Interviewer: A tyrosine stands out on the helical face of our target, RecX from Bacteroidia. The binder is a nanobody, and both chains are numbered sequentially.

Target: MNEARDRALRKAKNLCAKSEKCAKDIKEKLRQWEIPIEFYEEIIEALYAGKFLDDLRYAESYVHDKIYLSKWGKQKVAFSLRSKDIADVTIQQALQEIDSERYEKGLLELLQKKEKSVKAKSVYEKKAKLIRFGVSRGFSMSEIDKILNEIV

Starting nanobody: QVQLVESGGGLVQAGGSLRLSCAASGFLSNILEEHWYRQAPGKEREWVAAILVAGSDTHYADSVKGRFTISRDNAKNTVYLQMNSLKPEDTAVYYCNVERLGGFGDEYHYWGQGTQVTVSA

Computed backbone of the complex, before any changes:
């Protein structure tokens, strides 16, 4: 029993060393490893105490990956982090670190690429379709409107 | 929920003007489009005009181009339909419609109760 807990803690530390994790990621691994649920909180607390878990560090890594590489809007990133039980204050702190010019350029390129494939009979219809697309990627309507005047 | 209340309808002589209003209240985030529709007695509901809320782009049915103007006051969450050079064939119940997008782009549509416009010869 204690040996299985100690082995799980070591395995969890190794996972955290490979890449940033949130507590929810580790709890899922503990479930897969069939660790009794009564040990979960003490394992998670030990990982936080040892700095193997850090919610801000996790959120910063997640934000940079999703915003810069996956071209997600801030609203989609924030929603995804909330579903991982990351606190709103931590999410907003991580989002404030984004370079606004890179973010806006990424949105521009995304909408320009989409415009080439969208079928529309009018400028009105094209704009409506691009706005729907940008919202589906997690961008706000104000962010999309700012960029859309440069495309259409 | 979004609630829509139309006003400004009435009786007017041909060649006259009316201004319809549609006041929106409730959960108003992510409104994409606002529309006017109309339905004459015994006829199907027809589209009249649209406005993109995130900009000023507008679109009109051919039957009303040049006579009707759709506009929006963002501060009041109110859309207007200025109707000029009215004809008897413009007689109908006029309905406001709002399309709102959810956080993942899913579409929600809301309708007002309508306001009667009657244009006499």
């Amino acid at each position: 029993m204690n040996e299985a807990r100690d082995r799980a803690l070591r395995k969890a530390k190794n996972l955290c060393a490979k890449s940033e994790k949130c507590a929810k990621d580790i709890k899922e691994k503990l479930r897969q490893w069939e660790i009794p649920i009564e040990f979960y909180e003490e394992i998670i607390e030990a990982l936080y105490a040892g700095k193997f878990l850090d919610d801000l560090r996790y959120a910063e890594s997640y934000v940079h990956d999703k915003i810069y590489l996956s071209k997600w809007g801030k609203q989609k990133v924030a929603f995804s982090l909330r579903s991982k039980d990351i606190a709103d204050v931590t999410i907003q702190q991580a989002l404030q670190e984004i370079d606004s010019e890179r973010y806006e350029k990424g949105l521009l390129e995304l909408l320009q690429k989409k415009e080439k494939s969208v079928k529309a009979k009018s400028v009105y219809e094209k704009k409506a379709k691009l706005i729907r697309f940008g919202v589906s990627r997690g961008f706000s309507m104000s962010e999309i409107d700012k960029i859309l005047n440069e495309i259409v | 929920q979004v609630q829509l209340v139309e006003s400004g309808g009435g009786l007017v002589q041909a060649g006259g003007s009316l201004r319809l209003s549609c006041a929106a209240s409730g959960f108003l985030s992510n409104i994409l489009e606002e529309h006017w529709y109309r339905q004459a007695p015994g006829k199907e509901r027809e589209w009249v005009a649209a406005i993109l809320v995130a900009g000023s782009d507008t679109h009109y049915a051919d039957s009303v181009k040049g006579r009707f103007t759709i506009s929006r006051d963002n501060a009041k969450n109110t859309v207007y339909l200025q109707m000029n050079s009215l004809k008897p064939e413009d007689t109908a119940v006029y309905y406001c419609n709002v399309e709102r997008l959810g956080g993942f782009g899913d579409e929600y549509h809301y309708w007002g109760q309508g306001t009667q416009v009657t244009v006499s010869a």

How do they meet?

Designer: Every structure and binding effect here is computed, a prediction from the modelled interface rather than a measurement. That tyrosine, target Y124, lies against binder E33, A50, L52, D57 and H59. Binder E33, E99 and E107 form salt bridges with target R132, while CDR3 reaches target V135 and F79.

Interviewer: Each candidate mutates the best binder so far, the incumbent. Does G55A with E107K represent an improvement?

Designer: No, predicted binding is neither better nor worse. Position 55 in CDR2 remains peripheral, grazing target K127, D145 and L148 as alanine. K107 replaces a salt bridge with a like charge beside target R132, so that bridge may be dispensable.

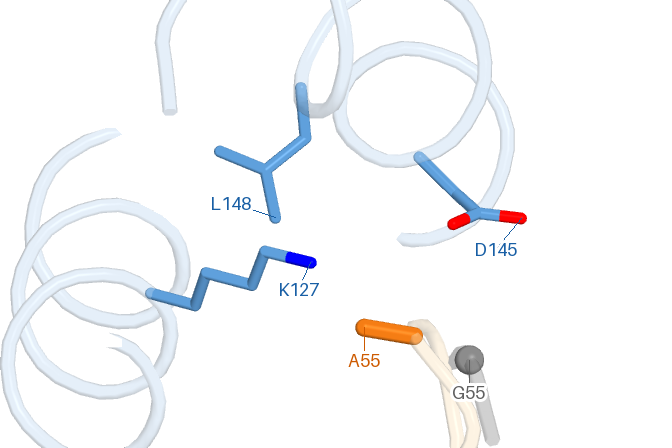
G55A near target K127, D145 and L148, with the old side chain gray, the new one orange and target residues blue. Dashes in these pictures mark polar contacts in a single prediction; the discussion ignores those that don't recur across predictions.

Interviewer: Is I31L, G102T and F104S an upgrade?

Designer: No, it's a large predicted downgrade, with no reliable placement on the target. I31 and G102 only skim target M141 and V135, whereas F104 rests on target F79. Losing that aromatic contact could matter, but the mutations can't be separated.

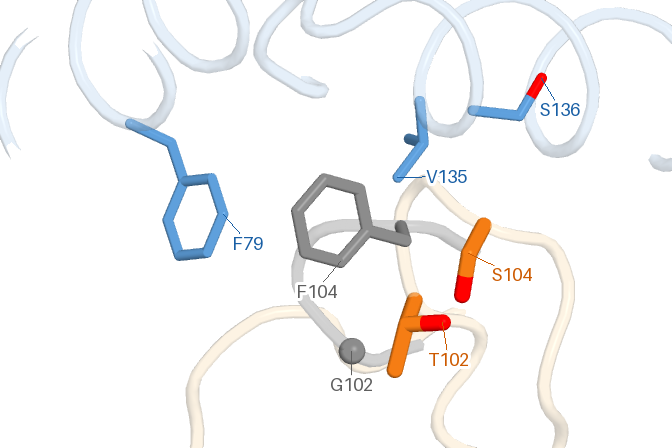
F104S and G102T laid onto the earlier design's pose, with target F79, V135 and S136.

Interviewer: How does E99Y look?

Designer: Unremarkable, with predicted binding about unchanged. This CDR3 position trades its salt bridge to target R132 for a hydrogen bond and packing against the same arginine, apparently an even exchange. The starting design stays.

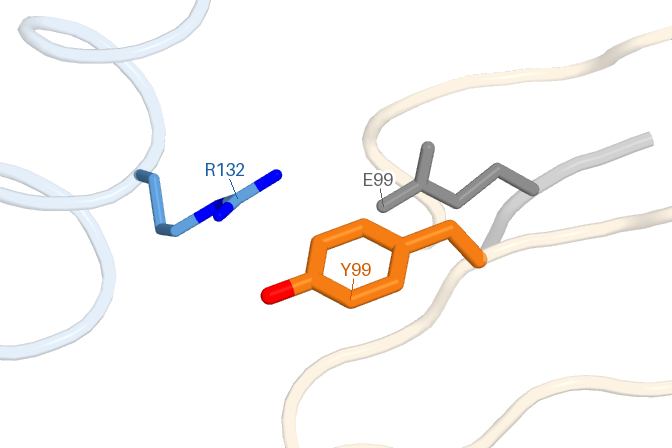
E99Y beside target R132.

Interviewer: Does A54L, L101I and G103M improve binding?

Designer: Yes, a predicted improvement, and this becomes the incumbent. L54 adds target M141 to alanine's contacts with I131 and D145. I101 keeps leucine's partners, target R132 and V135. M103 reaches target Q75 and F79, where glycine only brushed V135. Added nonpolar contact plausibly outweighs the loss of binder E33's salt bridge, though no mutation earns the credit alone.

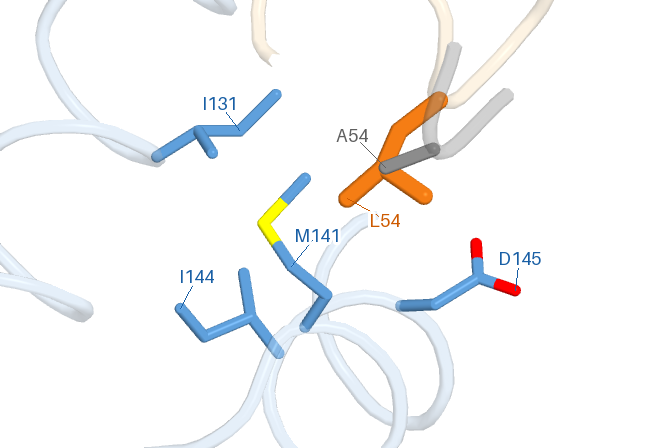
A54L with target I131, M141, I144 and D145.

Interviewer: Is L32Y, D57P and F104L an upgrade over that?

Designer: No, a steep predicted downgrade, and the pose becomes uncertain. In the incumbent, L32 sits against target A128 and I131, D57 pairs with target K127, and F104 meets target F79. Crowding by tyrosine, backbone strain from proline and the missing charge or ring are all suspects.

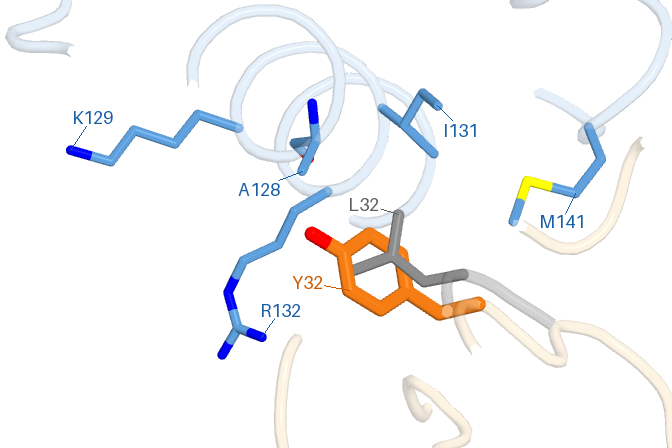
L32Y with target A128, K129, I131, R132 and M141.

Interviewer: How does E33A look?

Designer: Neutral, with computed binding about level, so the incumbent stands. This CDR1 glutamate hydrogen-bonds to target Y124, which alanine scarcely reaches. Other contacts shuffle, with binder A50 settling against Y124. The hydrogen bond seems expendable.

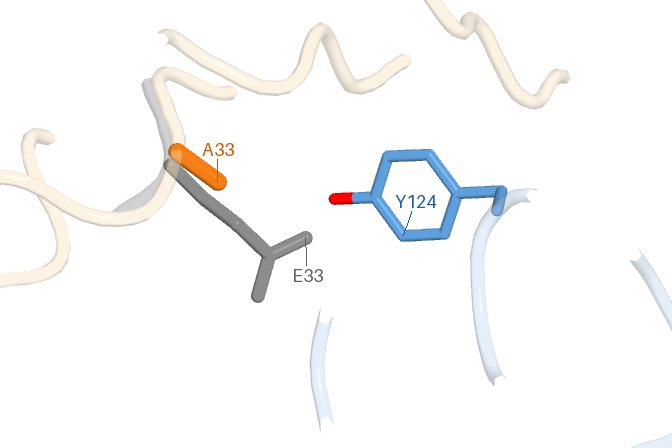
E33A beside target Y124.

Interviewer: Is I51D an improvement?

Designer: No, a predicted regression. Isoleucine only grazes target Y124, and the aspartate variant gains a backbone hydrogen bond to it, so contacts don't explain the loss. This position usually faces a nanobody's core, where a charge could unsettle CDR2.

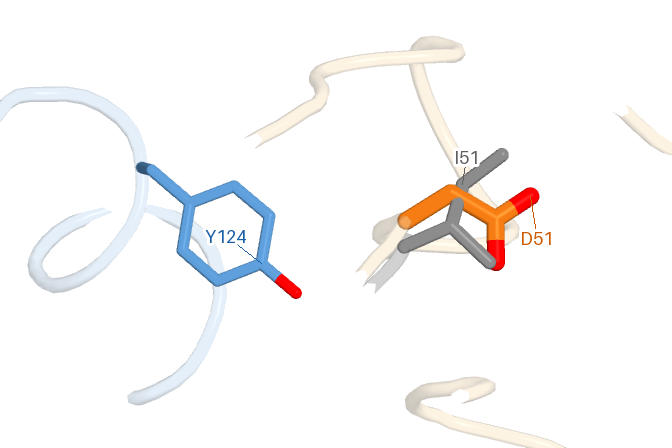
I51D near target Y124.

Interviewer: Would E33I, D57F and F104Y be an upgrade?

Designer: No, the prediction is a major downgrade, without a trustworthy binding arrangement. The mutations remove the polar groups facing target Y124 and K127 and add a hydroxyl to the ring beside target F79. Since E33A is tolerated, losing that glutamate is unlikely to be the whole explanation.

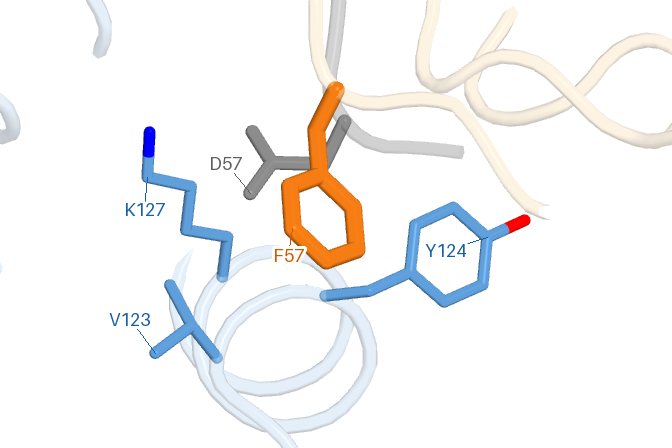
D57F with target V123, Y124 and K127.

Interviewer: How about E33F with R100K?

Designer: Very poor; predicted binding deteriorates sharply. F33 lies against target Y124 and A128 but lacks glutamate's hydrogen bond. Binder D57 loses its packing with target K127, and M103 with target Q75, so the ring may nudge the nanobody askew. Position 100 makes no consistent target contact either way, but could influence CDR3's shape.

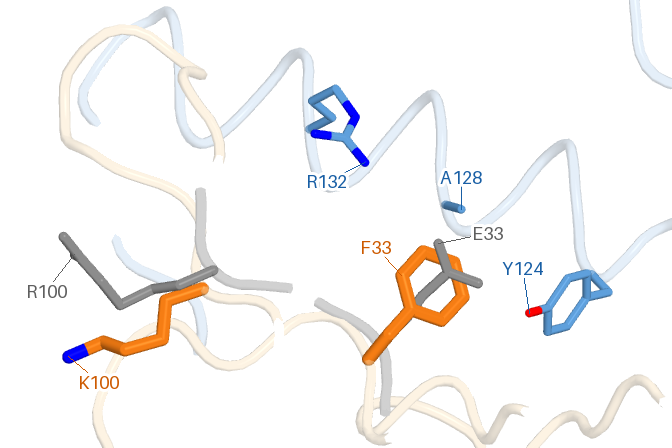
E33F and R100K with target Y124, A128 and R132.

Interviewer: Does L52F, T58M and M103N represent an improvement?

Designer: No, a severe predicted regression, leaving the docking unresolved. L52 nestles among target Y124, K127, A128 and I131, where a ring may not fit. Asparagine is shorter and more polar than the methionine reaching target Q75 and F79. T58 is marginal to Y124, but none can be singled out.

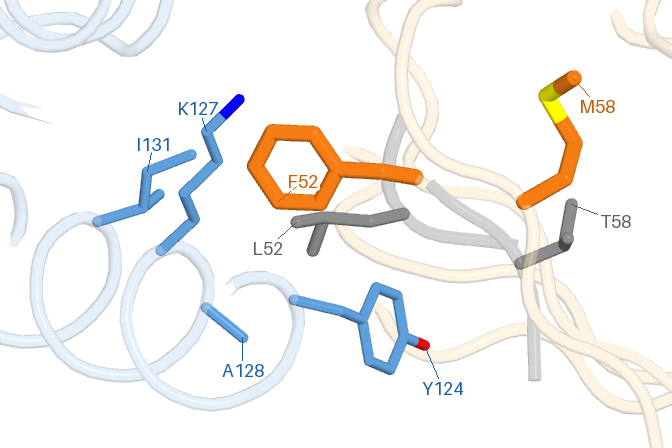
L52F and T58M with target Y124, K127, A128 and I131.

Interviewer: Is L32I, L54Q and D57I an upgrade?

Designer: No, a large computed downgrade, and no dependable pose emerges. The mutations alter the branching beside target A128 and I131, put a polar amide where leucine covers target I131 and M141, and remove the charge paired with target K127. Any could contribute.

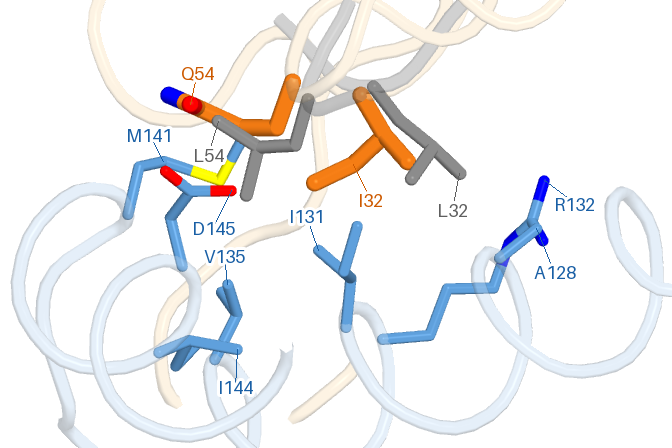
L54Q and L32I with target A128, I131, R132, V135, M141, I144 and D145.

Interviewer: How does G102N look?

Designer: Promising: predicted binding improves, and it becomes the incumbent. Like glycine, asparagine only skims target V135. However, binder M103 gains target S136, and L32 shifts from target A128 to R132. The benefit may be indirect, through the shape of CDR3.

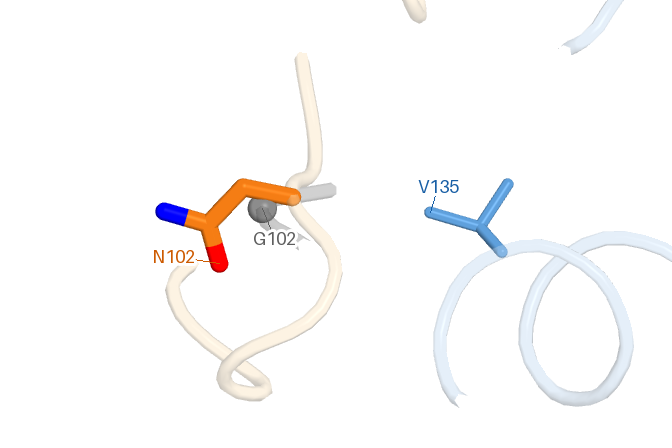
G102N near target V135.

Interviewer: Does N30F with E33K improve on that?

Designer: Yes, a predicted improvement, and we carry both forward. N30 contacts only target M141, while F30 spreads across Q75, V135, S140 and M141. Binder M103 also gains V135. K33 still leans on target Y124, but loses the hydrogen bond and brings positive charge near target R132. The ring is the likelier contributor, although it is never tried alone.

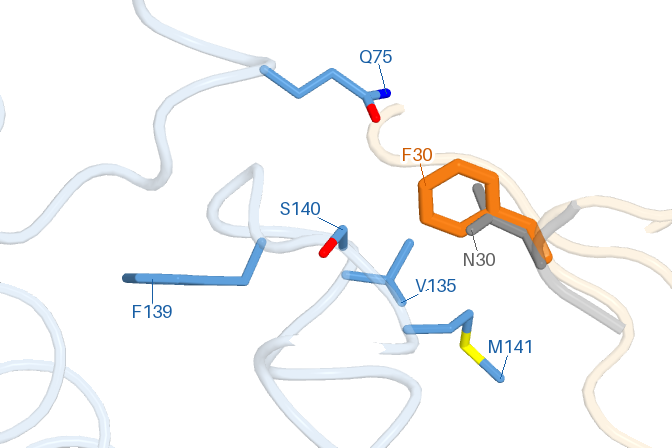
N30F with target Q75, V135, F139, S140 and M141.

Interviewer: Is E107K by itself an upgrade?

Designer: No, it's a predicted sideways move, so E107 stays. Lysine lies against target R132 despite their like charges, and the salt bridges from both binder E107 and E99 disappear. That suggests these ion pairs contribute little overall.

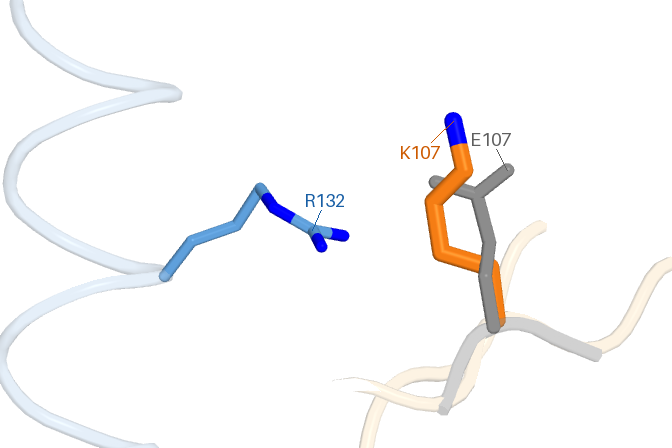
E107K beside target R132.

Interviewer: How does L54H with H59V look?

Designer: Poor; modelled binding deteriorates. H54 hydrogen-bonds to target D145 and N149 and touches L148, but gives up leucine's contacts with M141 and I144. Position 59 meets target Y124 either way. The new bonds may not repay the lost hydrophobic cover, though the smaller valine could also cost something.

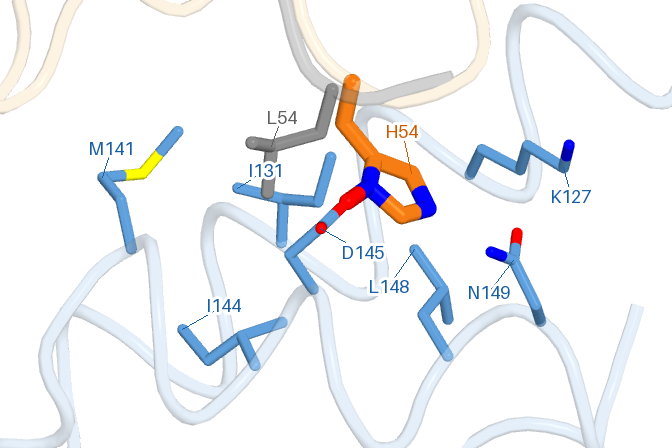
L54H with target K127, I131, M141, I144, D145, L148 and N149.

Interviewer: Is L52Y an improvement?

Designer: No, a large predicted regression, with no convincing placement. Leucine fits against target Y124, K127 and A128, and this time the mutation stands alone. The space is probably too tight for an aromatic ring, consistent with the candidate containing L52F.

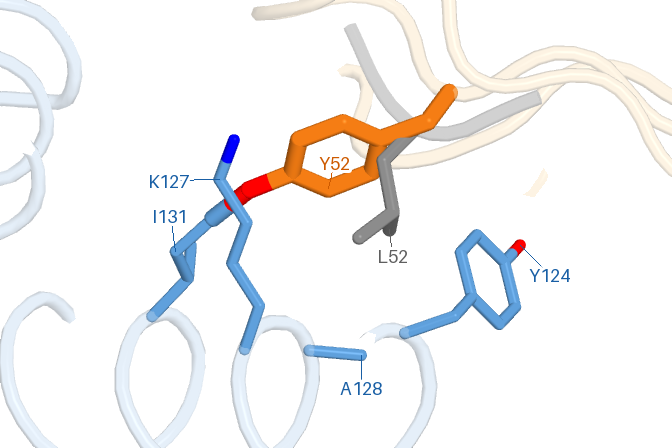
L52Y with target Y124, K127, A128 and I131.

Interviewer: Is M103R an upgrade?

Designer: No, it's a steep predicted downgrade. Methionine lies along target Q75, K76, F79, V135, S136 and G138, and arginine retains only F79. Binder F104 loses F79 too, and a new backbone hydrogen bond from binder G105 to target R132 doesn't compensate. A bulky positive group probably suits this partly nonpolar surface beside K76 badly.

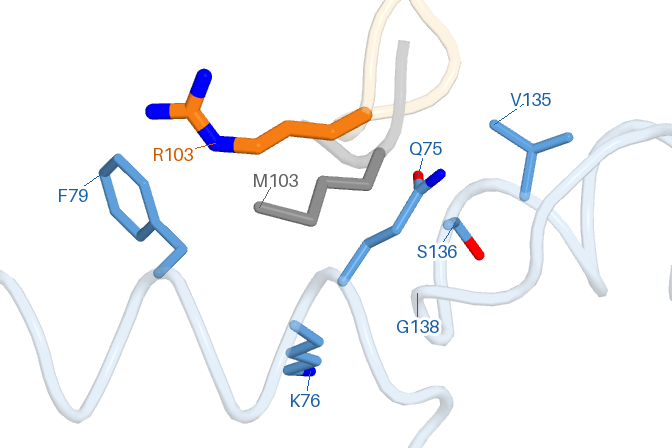
M103R with target Q75, K76, F79, V135, S136 and G138.

Interviewer: Which design comes out best?

Designer: The one carrying N30F, E33K, A54L, L101I, G102N and G103M. Its modelled interface is confident, and its predicted binding is far better than the starting design's.

Final nanobody: QVQLVESGGGLVQAGGSLRLSCAASGFLSFILKEHWYRQAPGKEREWVAAILVLGSDTHYADSVKGRFTISRDNAKNTVYLQMNSLKPEDTAVYYCNVERINMFGDEYHYWGQGTQVTVSA

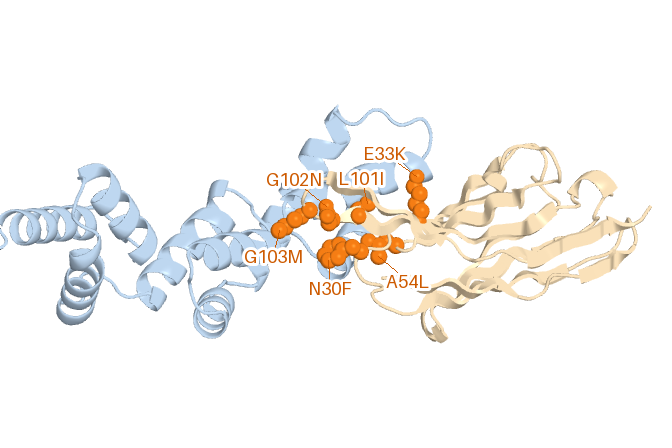
The final complex, with the target pale blue, the binder pale orange and side chains that differ from the start as orange spheres.

Interviewer: What does this target want from a binder?

Designer: The predictions favor well-fitted hydrophobic side chains: leucine at binder 52 against target Y124, and flexible methionine at 103 between target F79 and V135. They also favor asparagine at 102, probably for loop shape. Phenylalanine at 30 and leucine at 54, around target M141, look useful, though their gains come alongside other mutations.

Binder L32, D57 and F104 are prudent to keep, since every candidate changing them is predicted to bind far worse, albeit never through a lone mutation. The acids at 33, 99 and 107 appear more negotiable. The predictions argue against rings at 52, aspartate at 51, arginine at 103 and, less certainly, rings at 33 or polar residues at 54. On this surface, a close nonpolar fit appears to count for more than extra hydrogen bonds.